The target is an SGNH hydrolase-type esterase domain-containing protein from Cyprinoidei.

Target sequence: ITTHSAVAMEIVYPADIKGDKRKASVLLLMDSIGKNIEPQKLFPRQRVLALHCRNTERVHELFTNDDLGSPQCIIIHTGTNDLHRLNEGTAKAMHEMAEKASQTFPTSRVLISTLLPRLDVPPSVIDQINEEVRHSCSSLPNVHLVHHSSVRPWHLYDGLHLNQDGVRIFAKAIKDVALGPILLNP

Starting nanobody, numbered sequentially along the chain: QVQLQESGGGLVQAGGSLRLSCAVSGSISSLLIVDWYRQAPGKQRELVASLLLYYPSRYADSVKGRFTITRDNAKNTVYLQMNSLKPEDTAVYYCHAAKLIDIDEDDTADYWGQGTQVTVSS

Modelled complex:
Amino acid sequence: ITTHSAVAMEIVYPADIKGDKRKASVLLLMDSIGKNIEPQKLFPRQRVLALHCRNTERVHELFTNDDLGSPQCIIIHTGTNDLHRLNEGTAKAMHEMAEKASQTFPTSRVLISTLLPRLDVPPSVIDQINEEVRHSCSSLPNVHLVHHSSVRPWHLYDGLHLNQDGVRIFAKAIKDVALGPILLNP
Amino acid sequence: QVQLQESGGGLVQAGGSLRLSCAVSGSISSLLIVDWYRQAPGKQRELVASLLLYYPSRYADSVKGRFTITRDNAKNTVYLQMNSLKPEDTAVYYCHAAKLIDIDEDDTADYWGQGTQVTVSS
């Protein structure tokens, strides 16, 4: 029997900011889907703090209980673990999380990375949740969505977690939106 | 805990057919994925076919059109129908499944059968 456990991604950048969460310029809040992301490689010129957030409730707790300063960019990928309790209500939870982030960090770029496929959930459910999140978050001025239309079932080595190709595609979509004004030249 | 038991392997002439079975202890619908792998001597284990609950089944290019993966939920069994067999299909065939074991942290576990030999003679 081989197990695939969720590994916390508490990669905190250099010793000078170790333990002081207020100094990060990029905040990465991800569940186990992001466990193989290497934050320094994704943002090599930024002070990046990566924290494990297993669900939307954990993100609310973090924003309420911790002083995270005023990062330039906040990237959130969570919500797939909410499906167990909330089913279709997951979209509302993700919207409320985005709203909390927008209100807590009004000068930050807030990226909401939408749900990936998972092989134990019908794709129509994932698609509907992501469309609802897109719609509900459109009124939040500093919130931007990262969509993952290129992540396919064959990028999930155990039906849930990303293989090497999936990680590359997932990380690229996030980076493209995080740097979006530069990449969206007319 | 999931146990997988393969059967149906054997010796067959090129052009022939075999049907492999993978008996699953427990419900197939509780699994994230069930698939077949194969390993020929001296080669890496390769994916052959994946049974996906909500997506079309997926096949390696080398077996498309010849192999079909199906399931029988009442018998908790996954089948690999192998037609138009070629000597290159000679390998040990393994059933594999993945299951979610911690829904709060999305921990998963992999399960493997012991394998069944398929030998295709010229």

All structures and binding effects here are model predictions, and experiments might show something different.

## Variant 1: L32K

L32K puts lysine in the binder's CDR1, where leucine rests against target D120 and D158. Predicted affinity decreases sharply, and the starting design remains the current lead. The variant cannot be placed reliably on the target. Despite the acidic neighbours, leucine's compact, nonpolar shape probably matters more than an opposite charge.

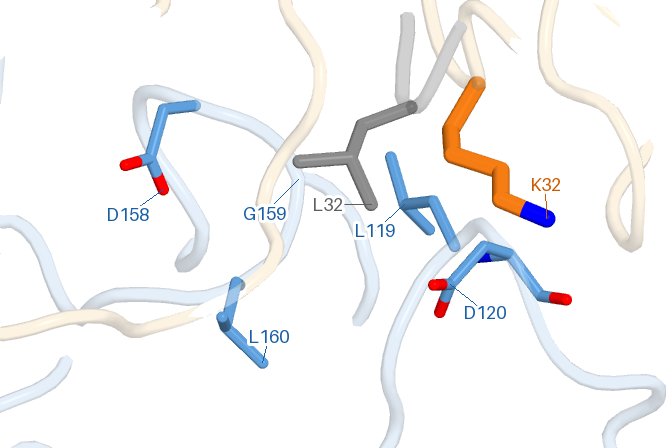
L32K laid onto the earlier design's pose, with the old side chain gray, the new one orange, and target L119, D120, D158, G159 and L160 blue. Here and below, any dashes link polar atoms that lie close in one sampled model; the text follows the consensus of the predictions, so the two can differ.

## Variant 2: Y54A

Binder Y54, in CDR2, lies across target D120, V121, P122 and P123. Trimming it to alanine is predicted to weaken binding greatly, so tyrosine stays. No dependable binding mode emerges, likely because a methyl group cannot replace the broad ring covering this proline-rich stretch.

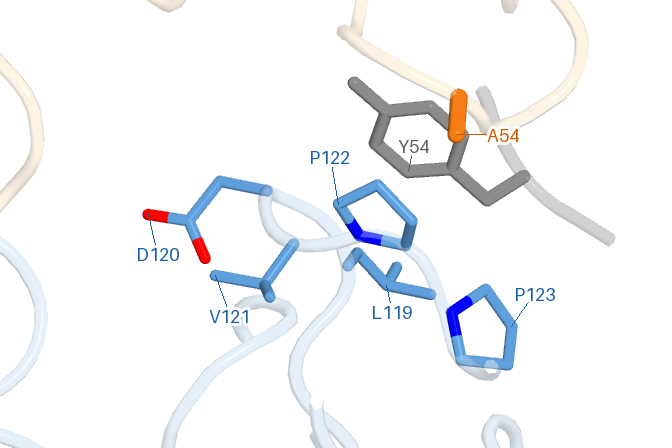
Y54A beside target L119, D120, V121, P122 and P123.

## Variant 3: L53R

L53R replaces a CDR2 leucine that only grazes target L119. The variant comes out ahead in the prediction and becomes the current lead. Arginine makes equally marginal contact with L119, so the contacts do not explain the gain.

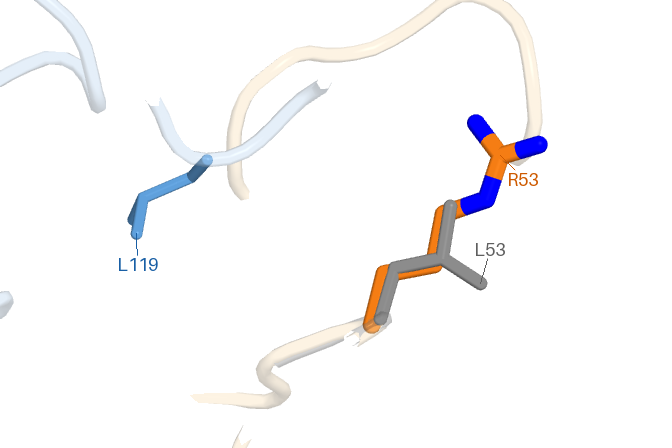
L53R near target L119.

## Variant 4: L32W

L32W swaps the CDR1 leucine against target D120 and D158 for tryptophan. The substitution is expected to reduce affinity markedly and is dropped. The modelled complex is too uncertain to assign contacts. Hydrophobicity alone seems insufficient here, and the indole may be too bulky.

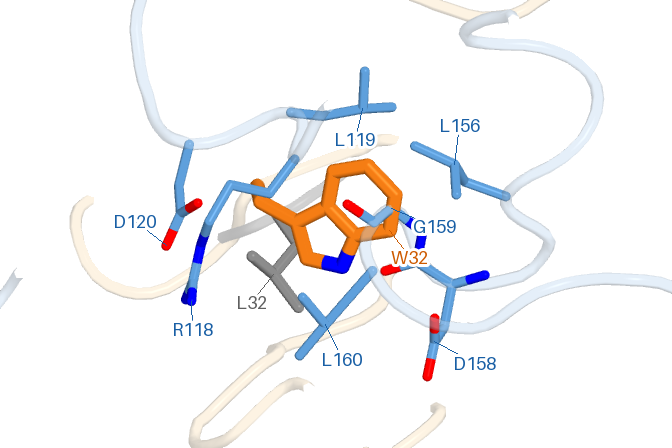
L32W laid onto the earlier design's pose, among target residues including L119, D120, D158 and L160.

## Variant 5: L32R

L32R places arginine at the same binder position, where leucine meets target D120 and D158. It comes out far behind in the prediction, and L32 is retained. Again there is no trustworthy pose. Together with lysine and tryptophan, this suggests a site that accommodates longer or larger side chains poorly.

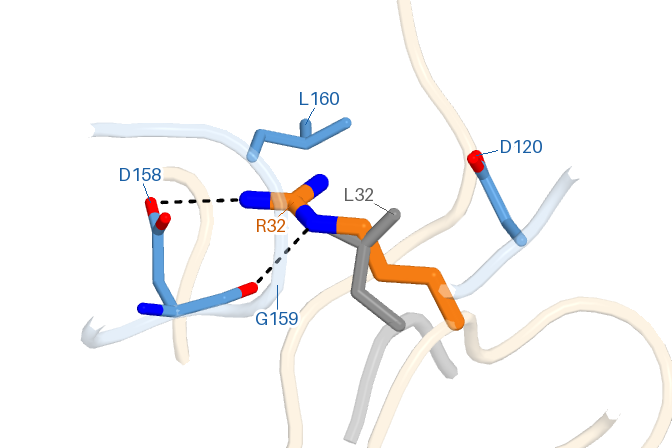
L32R with target D120, D158, G159 and L160.

## Variant 6: R58Y

Binder R58, in CDR2, leans on target W154. With R58Y, predicted affinity increases, and the substitution joins L53R in the current lead.

Tyrosine keeps the W154 contact, plausibly giving the indole a better-matched aromatic partner. Elsewhere, binder L32 gains contact with target G159, binder L52 with target P153, and binder Y54 with target L119. A backbone hydrogen bond between binder E105 and target S32 is lost.

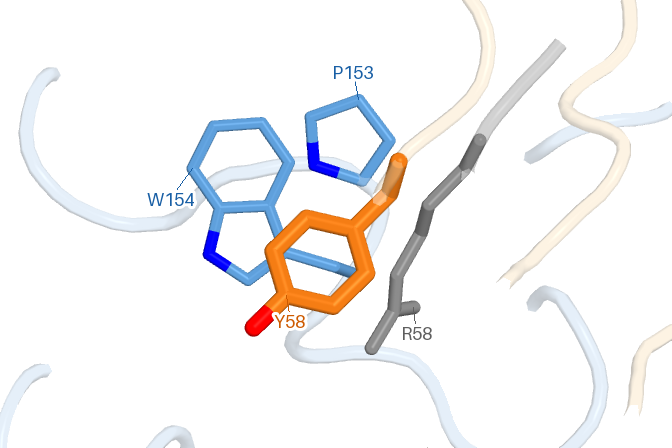
R58Y next to target P153 and W154.

## Variant 7: D104E

D104E lengthens an acidic CDR3 side chain that just brushes target R54 and N81. Predicted affinity is essentially unchanged, and the current lead keeps aspartate. Glutamate forms a hydrogen bond to target H84, but the cost of ordering a more flexible side chain may offset it.

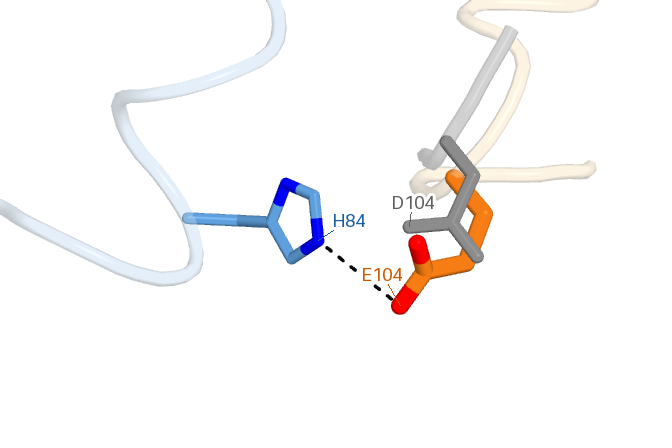
D104E with target H84.

## Variant 8: Y58L

Y58L exchanges the CDR2 tyrosine against target W154 for leucine. This is predicted to weaken binding severely, so Y58 stays. The variant has no reliable placement. Both arginine and tyrosine offer reach and a flat group that can lie against tryptophan, which may be what the shorter, branched leucine lacks.

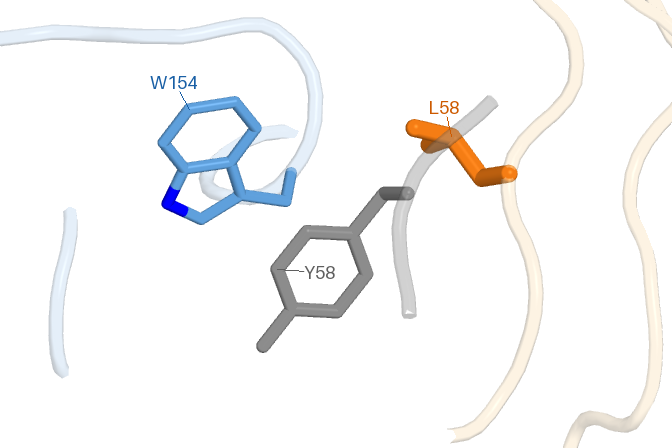
Y58L beside target W154.

## Variant 9: L52R

L52R introduces a charge in CDR2 where leucine contacts target P153. Predicted affinity decreases steeply, and the substitution is not kept.

Arginine touches target L119, P153 and W154. Binder I33 also gains target G159, while binder L32 loses target D158. The wider contact probably cannot repay the cost of pulling a charged group out of water and against nonpolar residues.

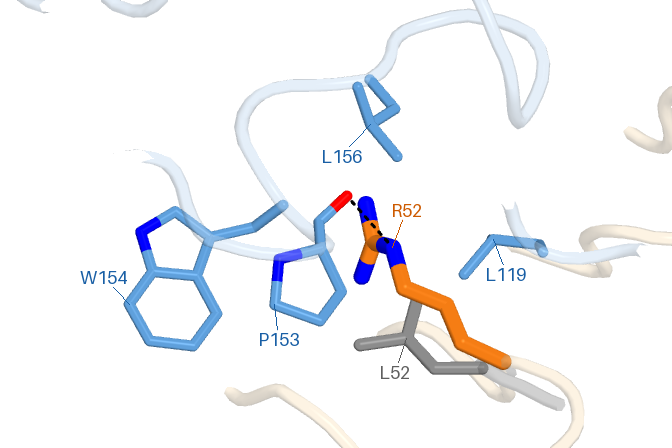
L52R among target L119, P153, W154 and L156.

## Variant 10: D106G

Binder D106, in CDR3, forms a salt bridge with target R118, touches target L160 and makes a backbone hydrogen bond to target H161. Removing its side chain with D106G is expected to enhance affinity, and the current lead now carries it alongside L53R and R58Y.

Glycine keeps only the H161 bond. Binder E105 regains its backbone hydrogen bond to target S32, and binder L32 loses target G159. A small, flexible residue may let the loop settle in a way that outweighs the salt bridge.

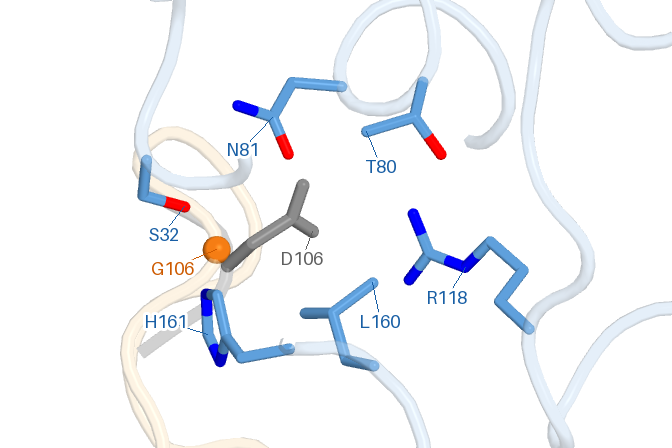
D106G with target S32, T80, N81, R118, L160 and H161.

## Variant 11: L100P

L100P puts proline in CDR3, where leucine only skims target R118, D120 and L160. The variant comes out behind in the prediction and is set aside.

Proline sits against target D158 and L160, binder L32 and I33 reach target G159, and binder G106 gains a backbone hydrogen bond to target K35. However, binder L32 loses target D158, and binder I103 and D104 lose their packing and hydrogen bond, respectively, with target H84. Proline's rigid backbone may redirect the loop away from that histidine.

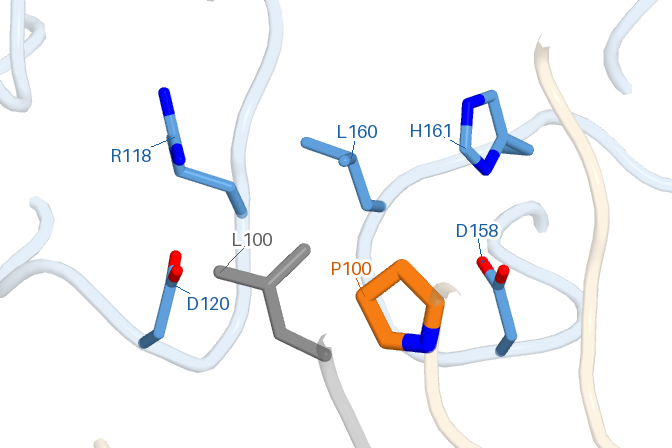
L100P near target R118, D120, D158, L160 and H161.

## Variant 12: Y54F

Y54F removes the hydroxyl from the CDR2 ring that covers target L119 through P123. The variant comes out about level in the prediction, so tyrosine remains. Phenylalanine preserves the same contacts. Taken with Y54A, this points to the ring as the useful feature, with the hydroxyl adding little.

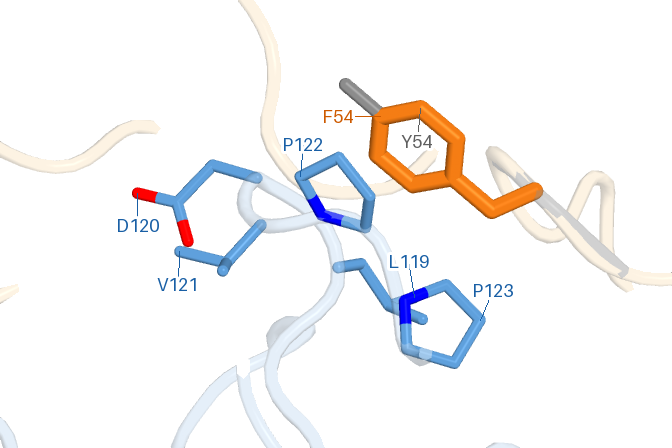
Y54F against target L119, D120, V121, P122 and P123.

## Variant 13: G106R

G106R adds a long, positive side chain where the CDR3 glycine makes a backbone hydrogen bond to target H161. It is expected to reduce affinity greatly, and glycine is retained.

Arginine forms a salt bridge with target D120 but sits near the positive target R118, and the binder shifts. The H161 bond disappears, as do the links from binder L32, D104 and E105 to target D158, H84 and S32, respectively. Binder L52 gains target L119. Crowding and repulsion likely outweigh the new ion pair.

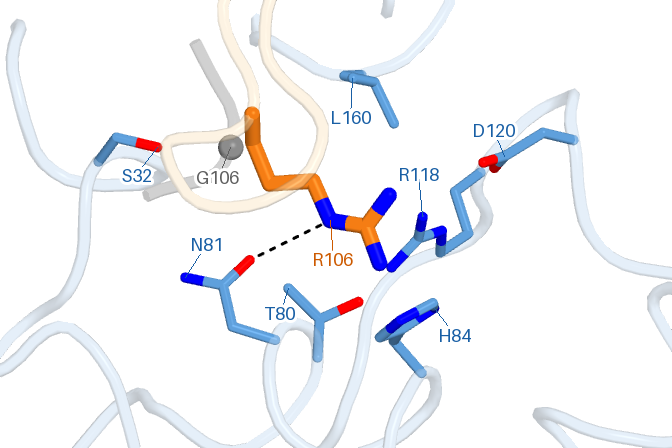
G106R among target residues including S32, H84, R118, D120 and L160.

## Variant 14: I103H

I103H replaces the CDR3 isoleucine resting on target H84 with histidine. Predicted affinity holds roughly steady, and the current lead is unchanged. Histidine keeps that contact and adds a hydrogen bond to H84, while binder G106 gains a backbone hydrogen bond to target N81. These bonds may do little more than replace bonds to water.

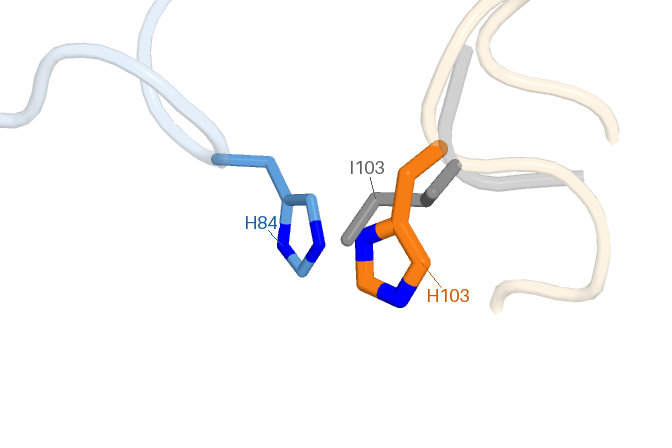
I103H beside target H84.

## Variant 15: L100M

L100M substitutes methionine for the CDR3 leucine at the fringe of target R118, D120 and L160. No appreciable change in binding is predicted, and leucine stays. Methionine's contacts are just as faint. Compared with proline, it probably preserves the loop's shape.

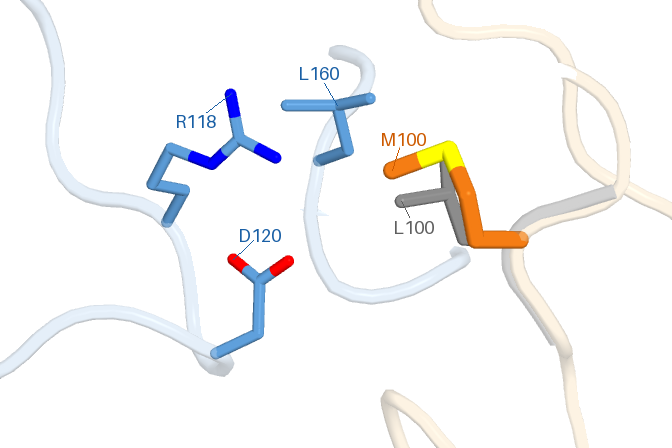
L100M near target R118, D120 and L160.

## The final design

The best design carries L53R, R58Y and D106G. It comes out far ahead of the starting nanobody in the prediction, with a confidently modelled interface.

Final sequence: QVQLQESGGGLVQAGGSLRLSCAVSGSISSLLIVDWYRQAPGKQRELVASLLRYYPSYYADSVKGRFTITRDNAKNTVYLQMNSLKPEDTAVYYCHAAKLIDIDEGDTADYWGQGTQVTVSS

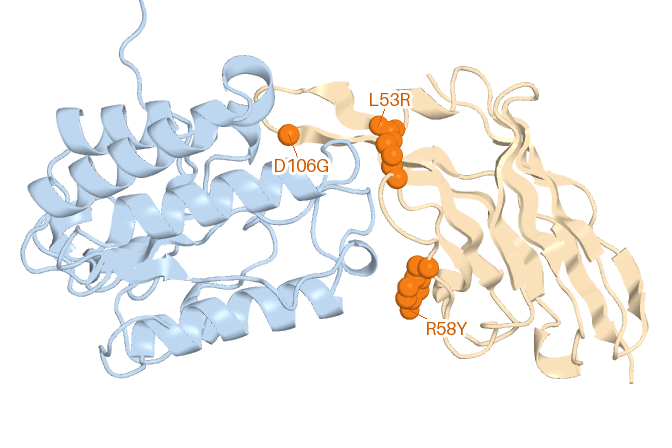
The whole final complex, with the target pale blue, the binder pale orange, and the substitutions L53R, R58Y and D106G as orange spheres.

## What the predictions favor

In CDR2, the predictions favor aromatic and nonpolar side chains. Binder position 54 needs a ring over target L119 through P123, with tyrosine and phenylalanine about equal. Tyrosine is the best residue tried at binder position 58, against target W154. Binder L52 and the unvaried Y55 complete the patch around target P153. Arginine is favored at binder position 53, for no evident contact reason.

In CDR1, leucine is preferred at position 32, against target D120 and D158. Binder I33, A98 and T108 also contact D158, though their contributions are untested.

In CDR3, the predictions favor glycine at position 106, whose backbone bonds to target H161. The unvaried binder E105 pairs with target R54 and hydrogen-bonds to target H52 and S32. Binder I103 and D104 engage target H84 and tolerate histidine and glutamate, respectively.

The predictions argue against positive or bulky residues at binder position 32, arginine at 52 or 106, alanine at 54, leucine at 58 and proline at 100. Against this target, matching shape and preserving the loop's backbone appear to count for more than adding salt bridges or hydrogen bonds.